# Editing an antibody against HypA

The target is hydrogenase maturation factor HypA from Actinomycetes: MAVPQSGLTRSQRAYRQRKPATTGPTVHEFAITQSVVDAACERAAGRRVRSVRVRVGALTAVVPEAMRFCFDLVSEGTSLEGARLDIDQRPGIGLCRTCGRTVSLDDHVLLCHCGSADLAVVSGRELEIVSMEVG

The starting antibody Fv, numbered sequentially along each chain: VH: EVQLQQSGTVLARPGTSVKMSCKASGYTYTDPFSHWVKQRPGQGLEWIGSISMEYGTTNYKQKFKGKAKLTAVTSASTAYMEVNSLTNEDSAVYYCTRLEMDTYFFYWGQGTLVTVSA VL: DIQMTQTTSSLSASLGDRVTIGCRASQDISKIVNWYQQKPDGAVRLLIYYFDNLASGVPSRFSGSGSGTHFSLTISNLEQEDIGTYFCHQNYDLPWTFGSGTKLEIK

In silico complex, binder last:
Amino acid sequence: MAVPQSGLTRSQRAYRQRKPATTGPTVHEFAITQSVVDAACERAAGRRVRSVRVRVGALTAVVPEAMRFCFDLVSEGTSLEGARLDIDQRPGIGLCRTCGRTVSLDDHVLLCHCGSADLAVVSGRELEIVSMEVG
Amino acid sequence: EVQLQQSGTVLARPGTSVKMSCKASGYTYTDPFSHWVKQRPGQGLEWIGSISMEYGTTNYKQKFKGKAKLTAVTSASTAYMEVNSLTNEDSAVYYCTRLEMDTYFFYWGQGTLVTVSA
Amino acid sequence: DIQMTQTTSSLSASLGDRVTIGCRASQDISKIVNWYQQKPDGAVRLLIYYFDNLASGVPSRFSGSGSGTHFSLTISNLEQEDIGTYFCHQNYDLPWTFGSGTKLEIK
Repeated sequence: MAVPQSGLTRSQRAYRQRKPATTGPTVHEFAITQSVVDAACERAAGRRVRSVRVRVGALTAVVPEAMRFCFDLVSEGTSLEGARLDIDQRPGIGLCRTCGRTVSLDDHVLLCHCGSADLAVVSGRELEIVSMEVG
Repeated sequence: EVQLQQSGTVLARPGTSVKMSCKASGYTYTDPFSHWVKQRPGQGLEWIGSISMEYGTTNYKQKFKGKAKLTAVTSASTAYMEVNSLTNEDSAVYYCTRLEMDTYFFYWGQGTLVTVSA
Repeated sequence: DIQMTQTTSSLSASLGDRVTIGCRASQDISKIVNWYQQKPDGAVRLLIYYFDNLASGVPSRFSGSGSGTHFSLTISNLEQEDIGTYFCHQNYDLPWTFGSGTKLEIK
């Protein structure tokens, strides 16, 4: 749960955060998904793809549900049509250069609890195809 | 491949000091901190402190302040730890470990065994 | 200081078994927990970082999980090379602290 809003409604908060497509615009997810499908098709080399596993970092601002929607649309008529998209979400992780502590960046607040904003981002910017099942 | 190579076994007398080293190789790198960990025989792991390889700033667990001194030679990618006023309680294996920034991977040295005996 | 508690000090299992090793933090640590294997010769290697992320080069039979302040390391399909002592570690706050370790033996 990213330094999240409060309570037992984590699913509801995640849904609310996804609703503002304006924070991760639909054009953003379409462009990224098109890039992924194009790369996957090239790797498949004409073979039918049954599944694609994609690693997506928390700091990319990609909303997984939006990406799944875009994937279904963009993959139509390609080697990936009907393929399952598996999203491997990776955490946002920073290291504080001031105190040496690890900081979760899942809430997109780049601030250490020691008060420093001097963070090295060590995880959360990933966008890559990890694996594919073909045949 | 990243490797942390630590200095060799030390046999020391009580009241003396020992200085040990940890050299990183194969490291493509921005790593803010090098860490040291103590393990007494048959016991768990205890953090001693850390040093910024870039700035030389240190953090120590309270019990090791004044007991351990961390230094670094950044151009040689080598961290040092000196333990003074040795007693039997200082007999342990001392590990160095570093976090690689791009992969969030903790690399560990092989350990330096220090034995303190009269 | 944050305590990391591993209540099981030793565990004996057979080849091919699934084993689970637990660890509890004394406070919330934002899931900033790592798992290490220490081989009998003293060599330490990272297995899992940030509670459930598999470290590079580690076999997929290792996995991590966690909820609240409770964290687990699972080894599926136990192999002879898995002999050693397993430690959890928090690097959420200083000082770093480790669990006391769980020694795994193959019978």

Every structure and outcome here is a computed prediction, untested by experiment.

## Variant 1

Problem: Light Tyr92 grazes target Arg101, Thr102 and His113. Does light p.Tyr92His leave predicted binding unchanged?

Solution: Yes, essentially, so the starting design remains the parent. Histidine grazes only Thr102, suggesting the other glancing contacts add little.

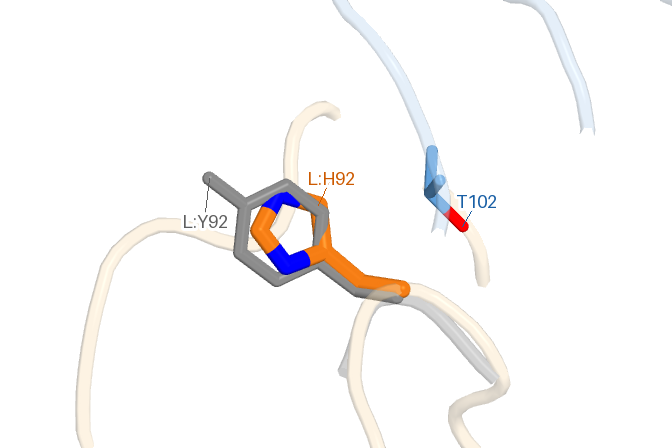
Light p.Tyr92His near target Thr102, with the old side chain gray, the new orange and the target blue. Only one of the repeated predictions is pictured each time, with dashes for its possible hydrogen bonds; some don't hold up in repeat predictions, and the text doesn't count them.

## Variant 2

Problem: Heavy Phe33 rests against target Arg97, Cys99 and Gly100. Is heavy p.Phe33Arg predicted to strengthen or weaken binding?

Solution: Predicted to weaken it, and the parent stays. No reliable pose emerges, though repulsion from Arg97 is plausible.

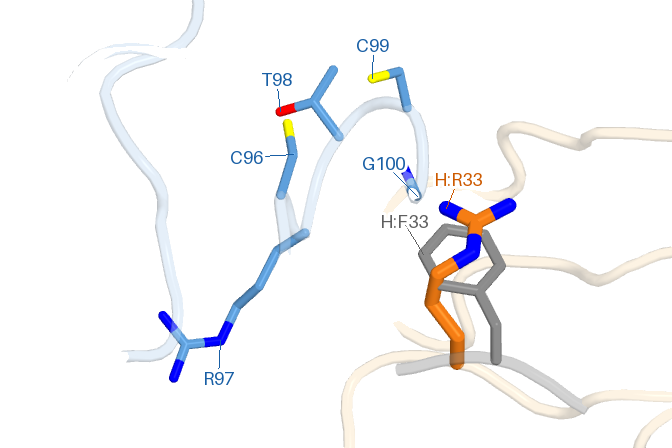
Heavy p.Phe33Arg with target residues Cys96 through Gly100.

## Variant 3

Problem: Light Tyr50 contacts target Pro91 and Ile93 and hydrogen-bonds to Ser104. Does light p.Tyr50Ser enhance binding?

Solution: No, predicted binding is about the same, and the parent stays. Serine merely brushes target Arg90; the contacts do not explain this tolerance.

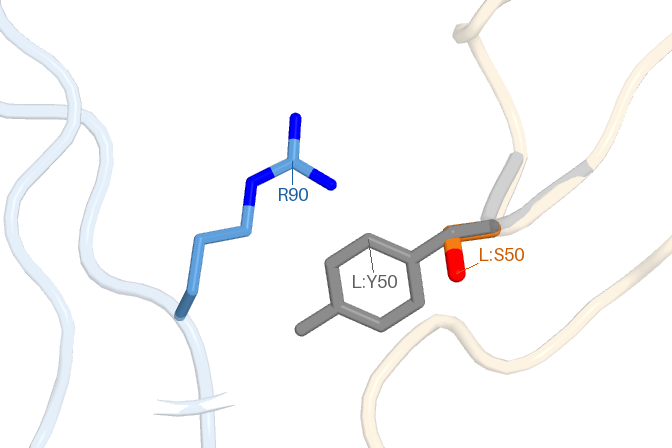
Light p.Tyr50Ser near target Arg90.

## Variant 4

Problem: Light Tyr49 hydrogen-bonds to target Arg90 and contacts Ile93, light Asn53 meets target Pro91, and light Asp93 salt-bridges target Arg101. Does light p.Tyr49Phe/p.Asn53Asp/p.Asp93Glu leave binding unchanged?

Solution: No, predicted binding goes down, and the parent stays. Phenylalanine lacks the hydrogen-bonding hydroxyl, but three edits and an uncertain pose leave the cause open.

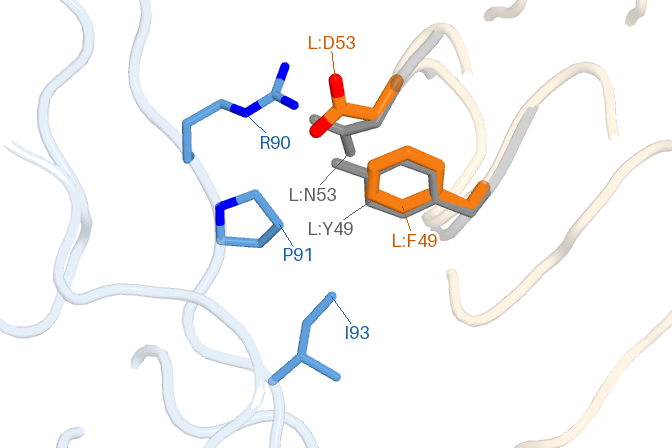
Light p.Tyr49Phe/p.Asn53Asp overlaid on the parent's pose, with target Arg90, Pro91 and Ile93.

## Variant 5

Problem: Heavy Leu99 grazes target Leu95, heavy Tyr104 contacts target Val122, and light Tyr92 skims target Arg101, Thr102 and His113. Is heavy p.Leu99Ile/p.Tyr104Phe with light p.Tyr92Ile predicted to strengthen or weaken binding?

Solution: Predicted to weaken it, and the parent stays. Heavy Ile99 settles against Leu95, heavy Phe104 keeps Val122, and light Ile92 skims Thr102. These contacts reveal no clear cause.

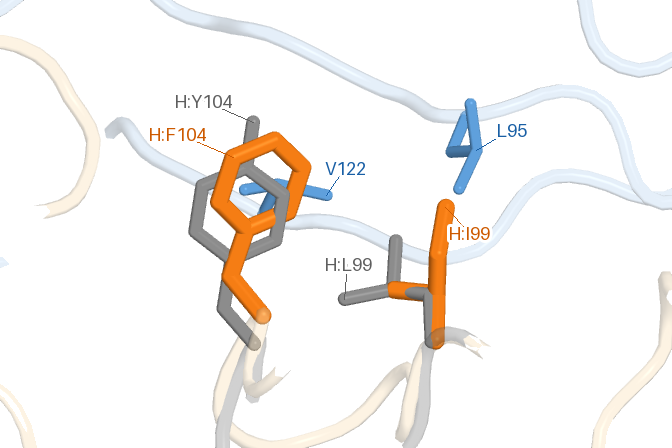
Heavy p.Leu99Ile/p.Tyr104Phe with target Leu95 and Val122.

## Variant 6

Problem: Heavy Pro32 brushes target Leu95, while light Tyr50 engages target Pro91, Ile93 and Ser104. Does heavy p.Pro32Phe with light p.Tyr50Asp enhance binding?

Solution: No, it greatly reduces predicted binding, and the parent stays. The pose is unreliable. Aspartate may repel target Asp106, or replacing proline may reshape its loop.

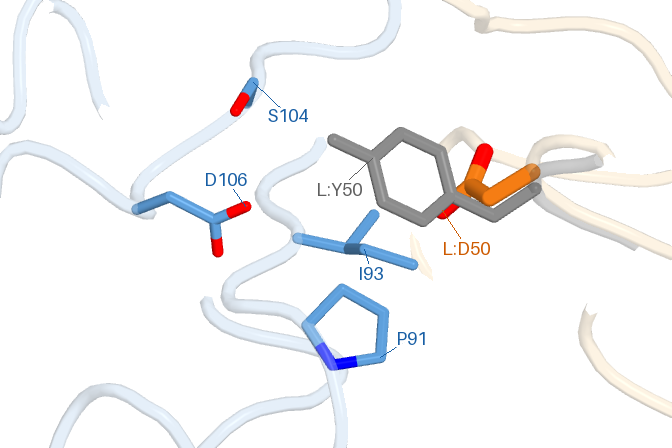
Light p.Tyr50Asp overlaid on the parent's pose, with target Pro91, Ile93, Ser104 and Asp106.

## Variant 7

Problem: Heavy Asp102 has no consistent target contact, and light Asn53 lies against target Pro91. Does heavy p.Asp102Glu with light p.Asn53Gln leave binding unchanged?

Solution: No, predicted binding goes up, and this becomes the parent. The edited positions gain no contacts, but heavy Tyr104 now hydrogen-bonds to target Thr102, suggesting an indirect benefit from either edit or both.

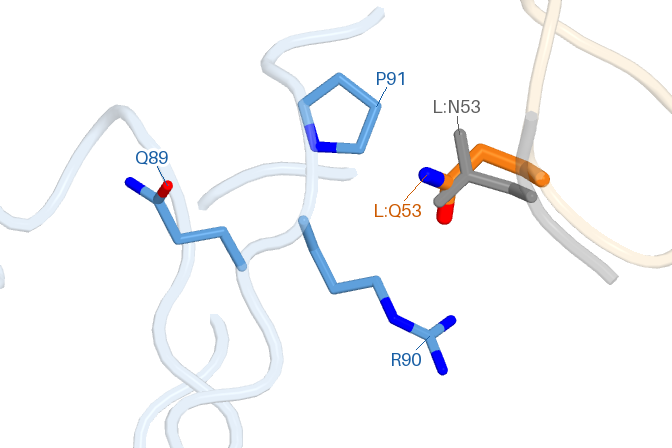
Light p.Asn53Gln with target Gln89, Arg90 and Pro91.

## Variant 8

Problem: Heavy Tyr104 contacts target Ile93 and Val122 and bonds to Thr102; light Tyr92 now leans on target His113. Is heavy p.Tyr104Pro with light p.Tyr92Phe predicted to strengthen or weaken binding?

Solution: Neither; predicted binding holds about level, and the parent stays. Proline keeps only Val122 and phenylalanine keeps His113, so that hydrogen bond appears dispensable here.

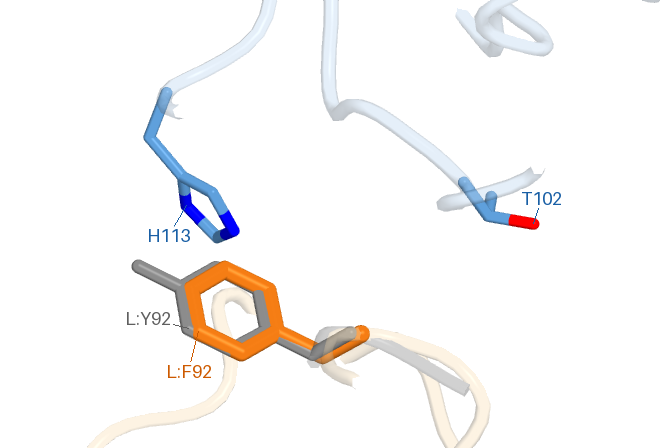
Light p.Tyr92Phe with target Thr102 and His113.

## Variant 9

Problem: Light Asn91 hydrogen-bonds to target Thr102, including backbone to backbone. Does light p.Asn91Asp enhance binding?

Solution: Yes, it enhances predicted binding and becomes the parent. The bonds persist, although heavy Met101 loses target Ala120. Charged aspartate may accept a stronger hydrogen bond from threonine's hydroxyl.

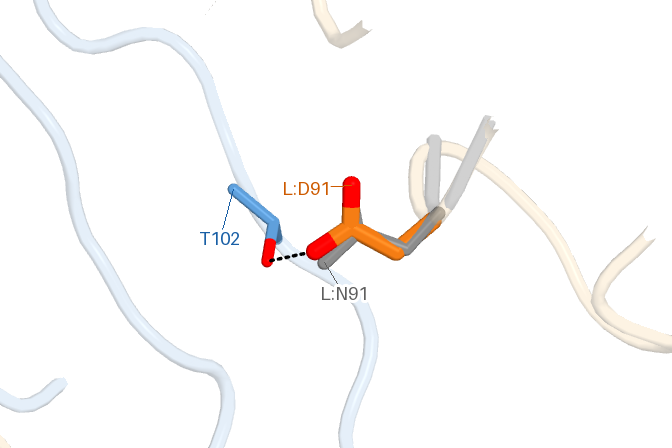
Light p.Asn91Asp with target Thr102.

## Variant 10

Problem: Heavy Asp31 and Glu100 lack stable target contacts, and heavy Tyr55 grazes target Arg97 and Asp118. Does heavy p.Asp31Ser/p.Tyr55Thr/p.Glu100Ser leave binding unchanged?

Solution: No, predicted binding goes up, and all three edits carry forward. Heavy Ser31 and Ser100 brush target Leu95 and Val122 respectively, threonine makes no steady contact, and light Tyr49 loses its bond to target Arg90. Removing charges beside a hydrophobic patch may help, since burying them costs favorable interactions with water.

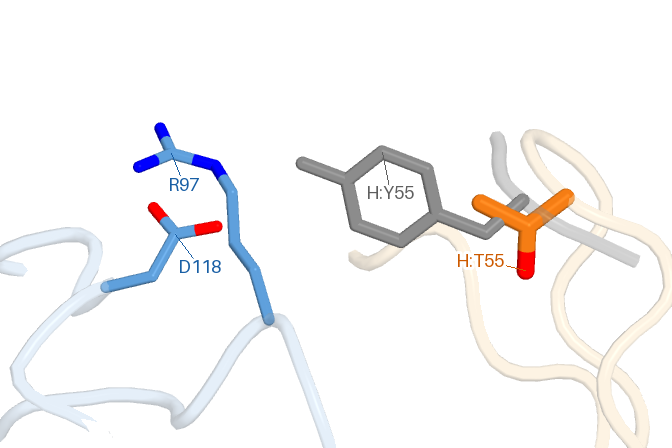
Heavy p.Tyr55Thr with target Arg97 and Asp118.

## Variant 11

Problem: Heavy Ser100 brushes target Val122, and heavy Tyr104 engages target Ile93, Thr102 and Val122. Light Tyr50 covers target Pro91 and Ile93 and bonds to Ser104 and Asp106. Is heavy p.Ser100Arg/p.Tyr104Phe with light p.Tyr50Ile predicted to strengthen or weaken binding?

Solution: Predicted to weaken it sharply, and the parent stays. Arginine finds no steady partner, while both tyrosine replacements keep hydrophobic contacts but lose their hydrogen bonds. Each tyrosine has proved replaceable before, so the combined loss or the arginine may be responsible.

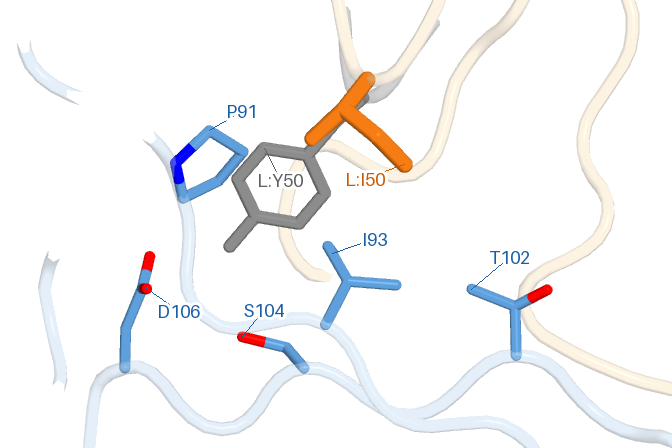
Light p.Tyr50Ile with target Pro91, Ile93, Ser104 and Asp106.

## Variant 12

Problem: Heavy Asn59 grazes target Cys99, and light Ile32 lies along target Thr102, Val103 and Ser104. Does heavy p.Asn59Thr with light p.Ile32Phe enhance binding?

Solution: No, it reduces predicted binding, and the parent stays. Threonine loses Cys99. Phenylalanine keeps isoleucine's partners but may crowd its neighbors: heavy Tyr104 and light Tyr50 lose hydrogen bonds to target Thr102 and Asp106 respectively.

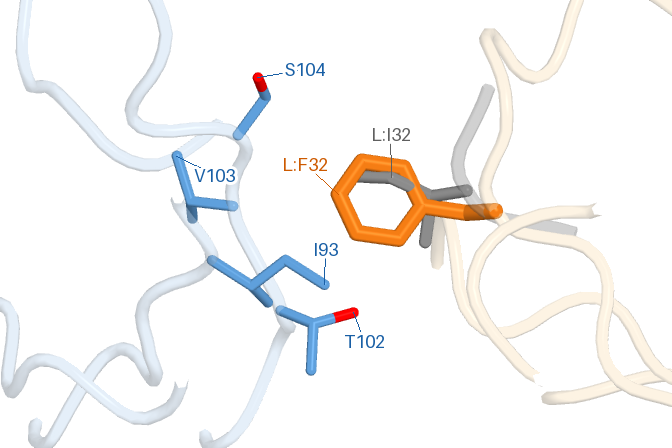
Light p.Ile32Phe with target Ile93, Thr102, Val103 and Ser104.

## Variant 13

Problem: Heavy Phe33 still covers target Arg97, Cys99 and Gly100. Does heavy p.Phe33Asn leave binding unchanged?

Solution: No, predicted binding goes down, and the parent stays. Asparagine only skims Gly100. Together with the arginine result, this suggests the target loop prefers a broad, nonpolar ring.

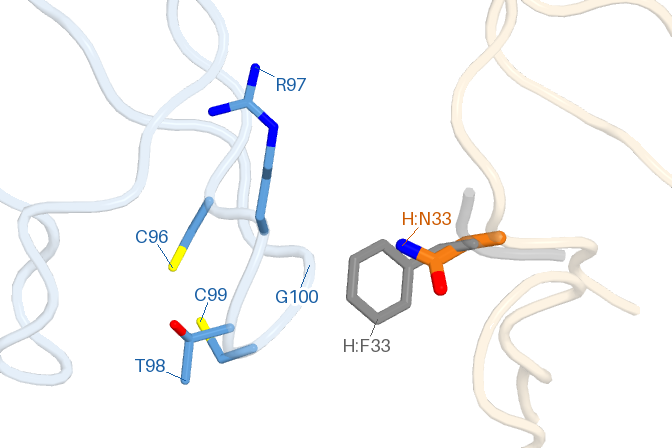
Heavy p.Phe33Asn with target residues Cys96 through Gly100.

## Variant 14

Problem: Heavy Ser31 and Ser100 lightly touch target Leu95 and Val122 respectively. Is heavy p.Ser31Phe/p.Ser100Asp predicted to strengthen or weaken binding?

Solution: Neither; predicted binding is about the same, and the parent stays. Phenylalanine spreads over target Leu95, Cys96, Arg97 and Gly100, but heavy Phe33 loses Arg97 and aspartate has no steady contact. Gains and losses may cancel.

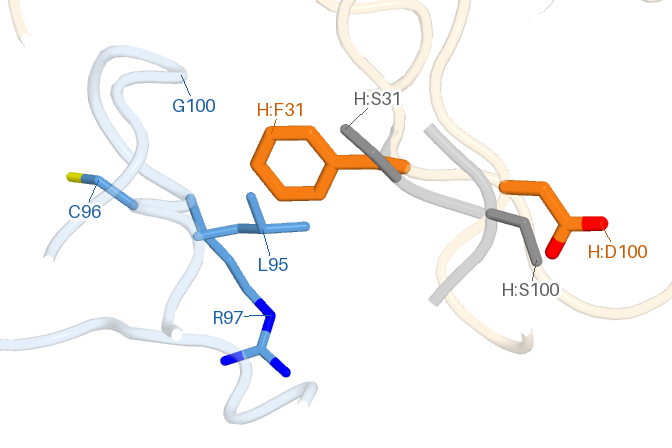
Heavy p.Ser31Phe/p.Ser100Asp with target Leu95, Cys96, Arg97 and Gly100.

## Variant 15

Problem: Light Ile32 sits against target Thr102, Val103 and Ser104. Does light p.Ile32Gln enhance binding?

Solution: No, it reduces predicted binding, and the parent stays. Glutamine hydrogen-bonds to the target backbone at Thr102 and Ser104, while light Asp91 loses its Thr102 bonds. The new bonds apparently cannot repay that loss and the missing nonpolar contact.

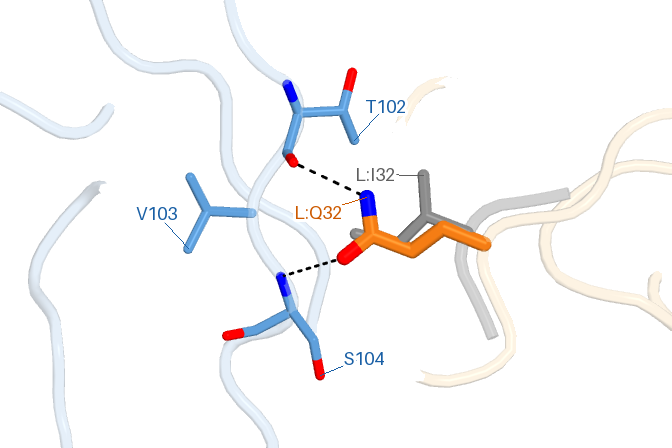
Light p.Ile32Gln with target Thr102, Val103 and Ser104.

## Variant 16

Problem: Heavy Thr28 has no consistent target contact, heavy Ser31 brushes target Leu95, and light Asp91 bonds to target Thr102. Does heavy p.Thr28Ile/p.Ser31Asp with light p.Asp91Asn leave binding unchanged?

Solution: No, predicted binding goes down, and the parent stays. Isoleucine finds no partner, aspartate presses against hydrophobic Leu95, and asparagine keeps the bonds. Reversing variant 9 probably contributes, as may the charge beside Leu95.

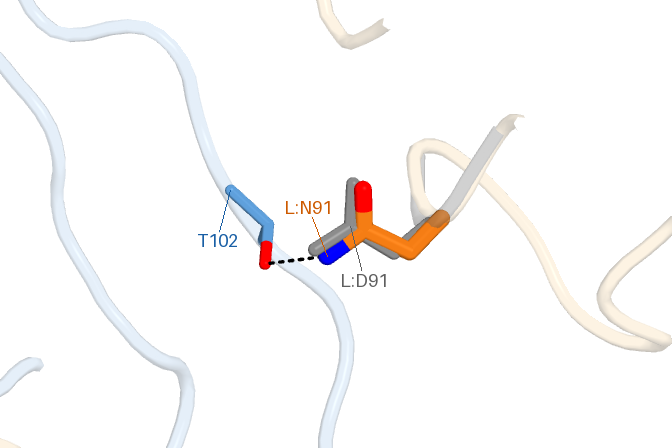
Light p.Asp91Asn with target Thr102.

## Variant 17

Problem: Heavy Tyr104 engages target Ile93, Thr102 and Val122; light Ile32 spans target Thr102 to Ser104; light Tyr50 meets target Pro91, Ile93, Ser104 and Asp106. Is heavy p.Tyr104Leu with light p.Ile32Thr/p.Tyr50Asp predicted to strengthen or weaken binding?

Solution: Predicted to weaken it greatly, and the parent stays. Leucine keeps only Val122, threonine just grazes Thr102, and light Asp91 loses its backbone bond. Light Asp50 retains Ile93 but sits near target Asp106, so repulsion probably compounds the lost contacts.

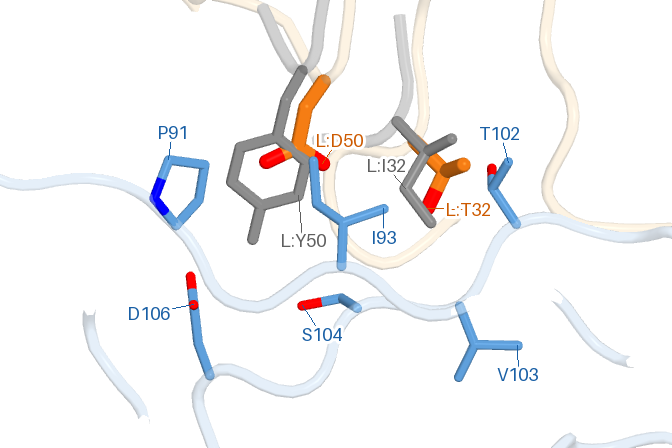
Light p.Ile32Thr/p.Tyr50Asp with target Ile93, Thr102, Ser104 and Asp106.

## What HypA wants from a binder

The best design is variant 10, predicted to bind far better than the start. It carries heavy p.Asp31Ser/p.Tyr55Thr/p.Glu100Ser/p.Asp102Glu and light p.Asn53Gln/p.Asn91Asp.

Its sequence: VH: EVQLQQSGTVLARPGTSVKMSCKASGYTYTSPFSHWVKQRPGQGLEWIGSISMETGTTNYKQKFKGKAKLTAVTSASTAYMEVNSLTNEDSAVYYCTRLSMETYFFYWGQGTLVTVSA VL: DIQMTQTTSSLSASLGDRVTIGCRASQDISKIVNWYQQKPDGAVRLLIYYFDQLASGVPSRFSGSGSGTHFSLTISNLEQEDIGTYFCHQDYDLPWTFGSGTKLEIK

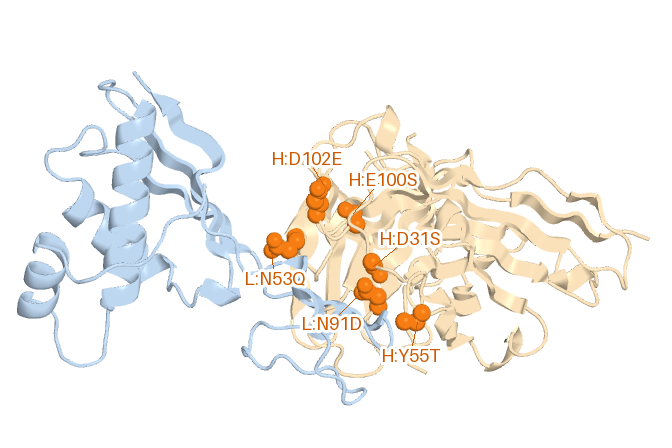
The final complex, with the target pale blue, the binder pale orange and the edited side chains as orange spheres.

The predictions most clearly favor aspartate at light 91, bonding to target Thr102; a medium-sized hydrophobic side chain at light 32, along the same strand; and an aromatic ring at heavy 33, against target Arg97, Cys99 and Gly100.

Around these, heavy Met101 and Tyr104 cover hydrophobic target Ile93, Leu95 and Val122, and light Asp93 pairs with target Arg101, though no variant isolates their value. Light Tyr50 bonds to target Ser104 and Asp106, yet serine is tolerated there in the starting design. Serines at heavy 31 and 100 and glutamine at light 53 are favored only as parts of combined edits.

The predictions argue against arginine or asparagine at heavy 33 and glutamine at light 32. Combined edits also caution against extra bulk at light 32, negative charge at light 50, and replacing light Tyr50 and heavy Tyr104 together.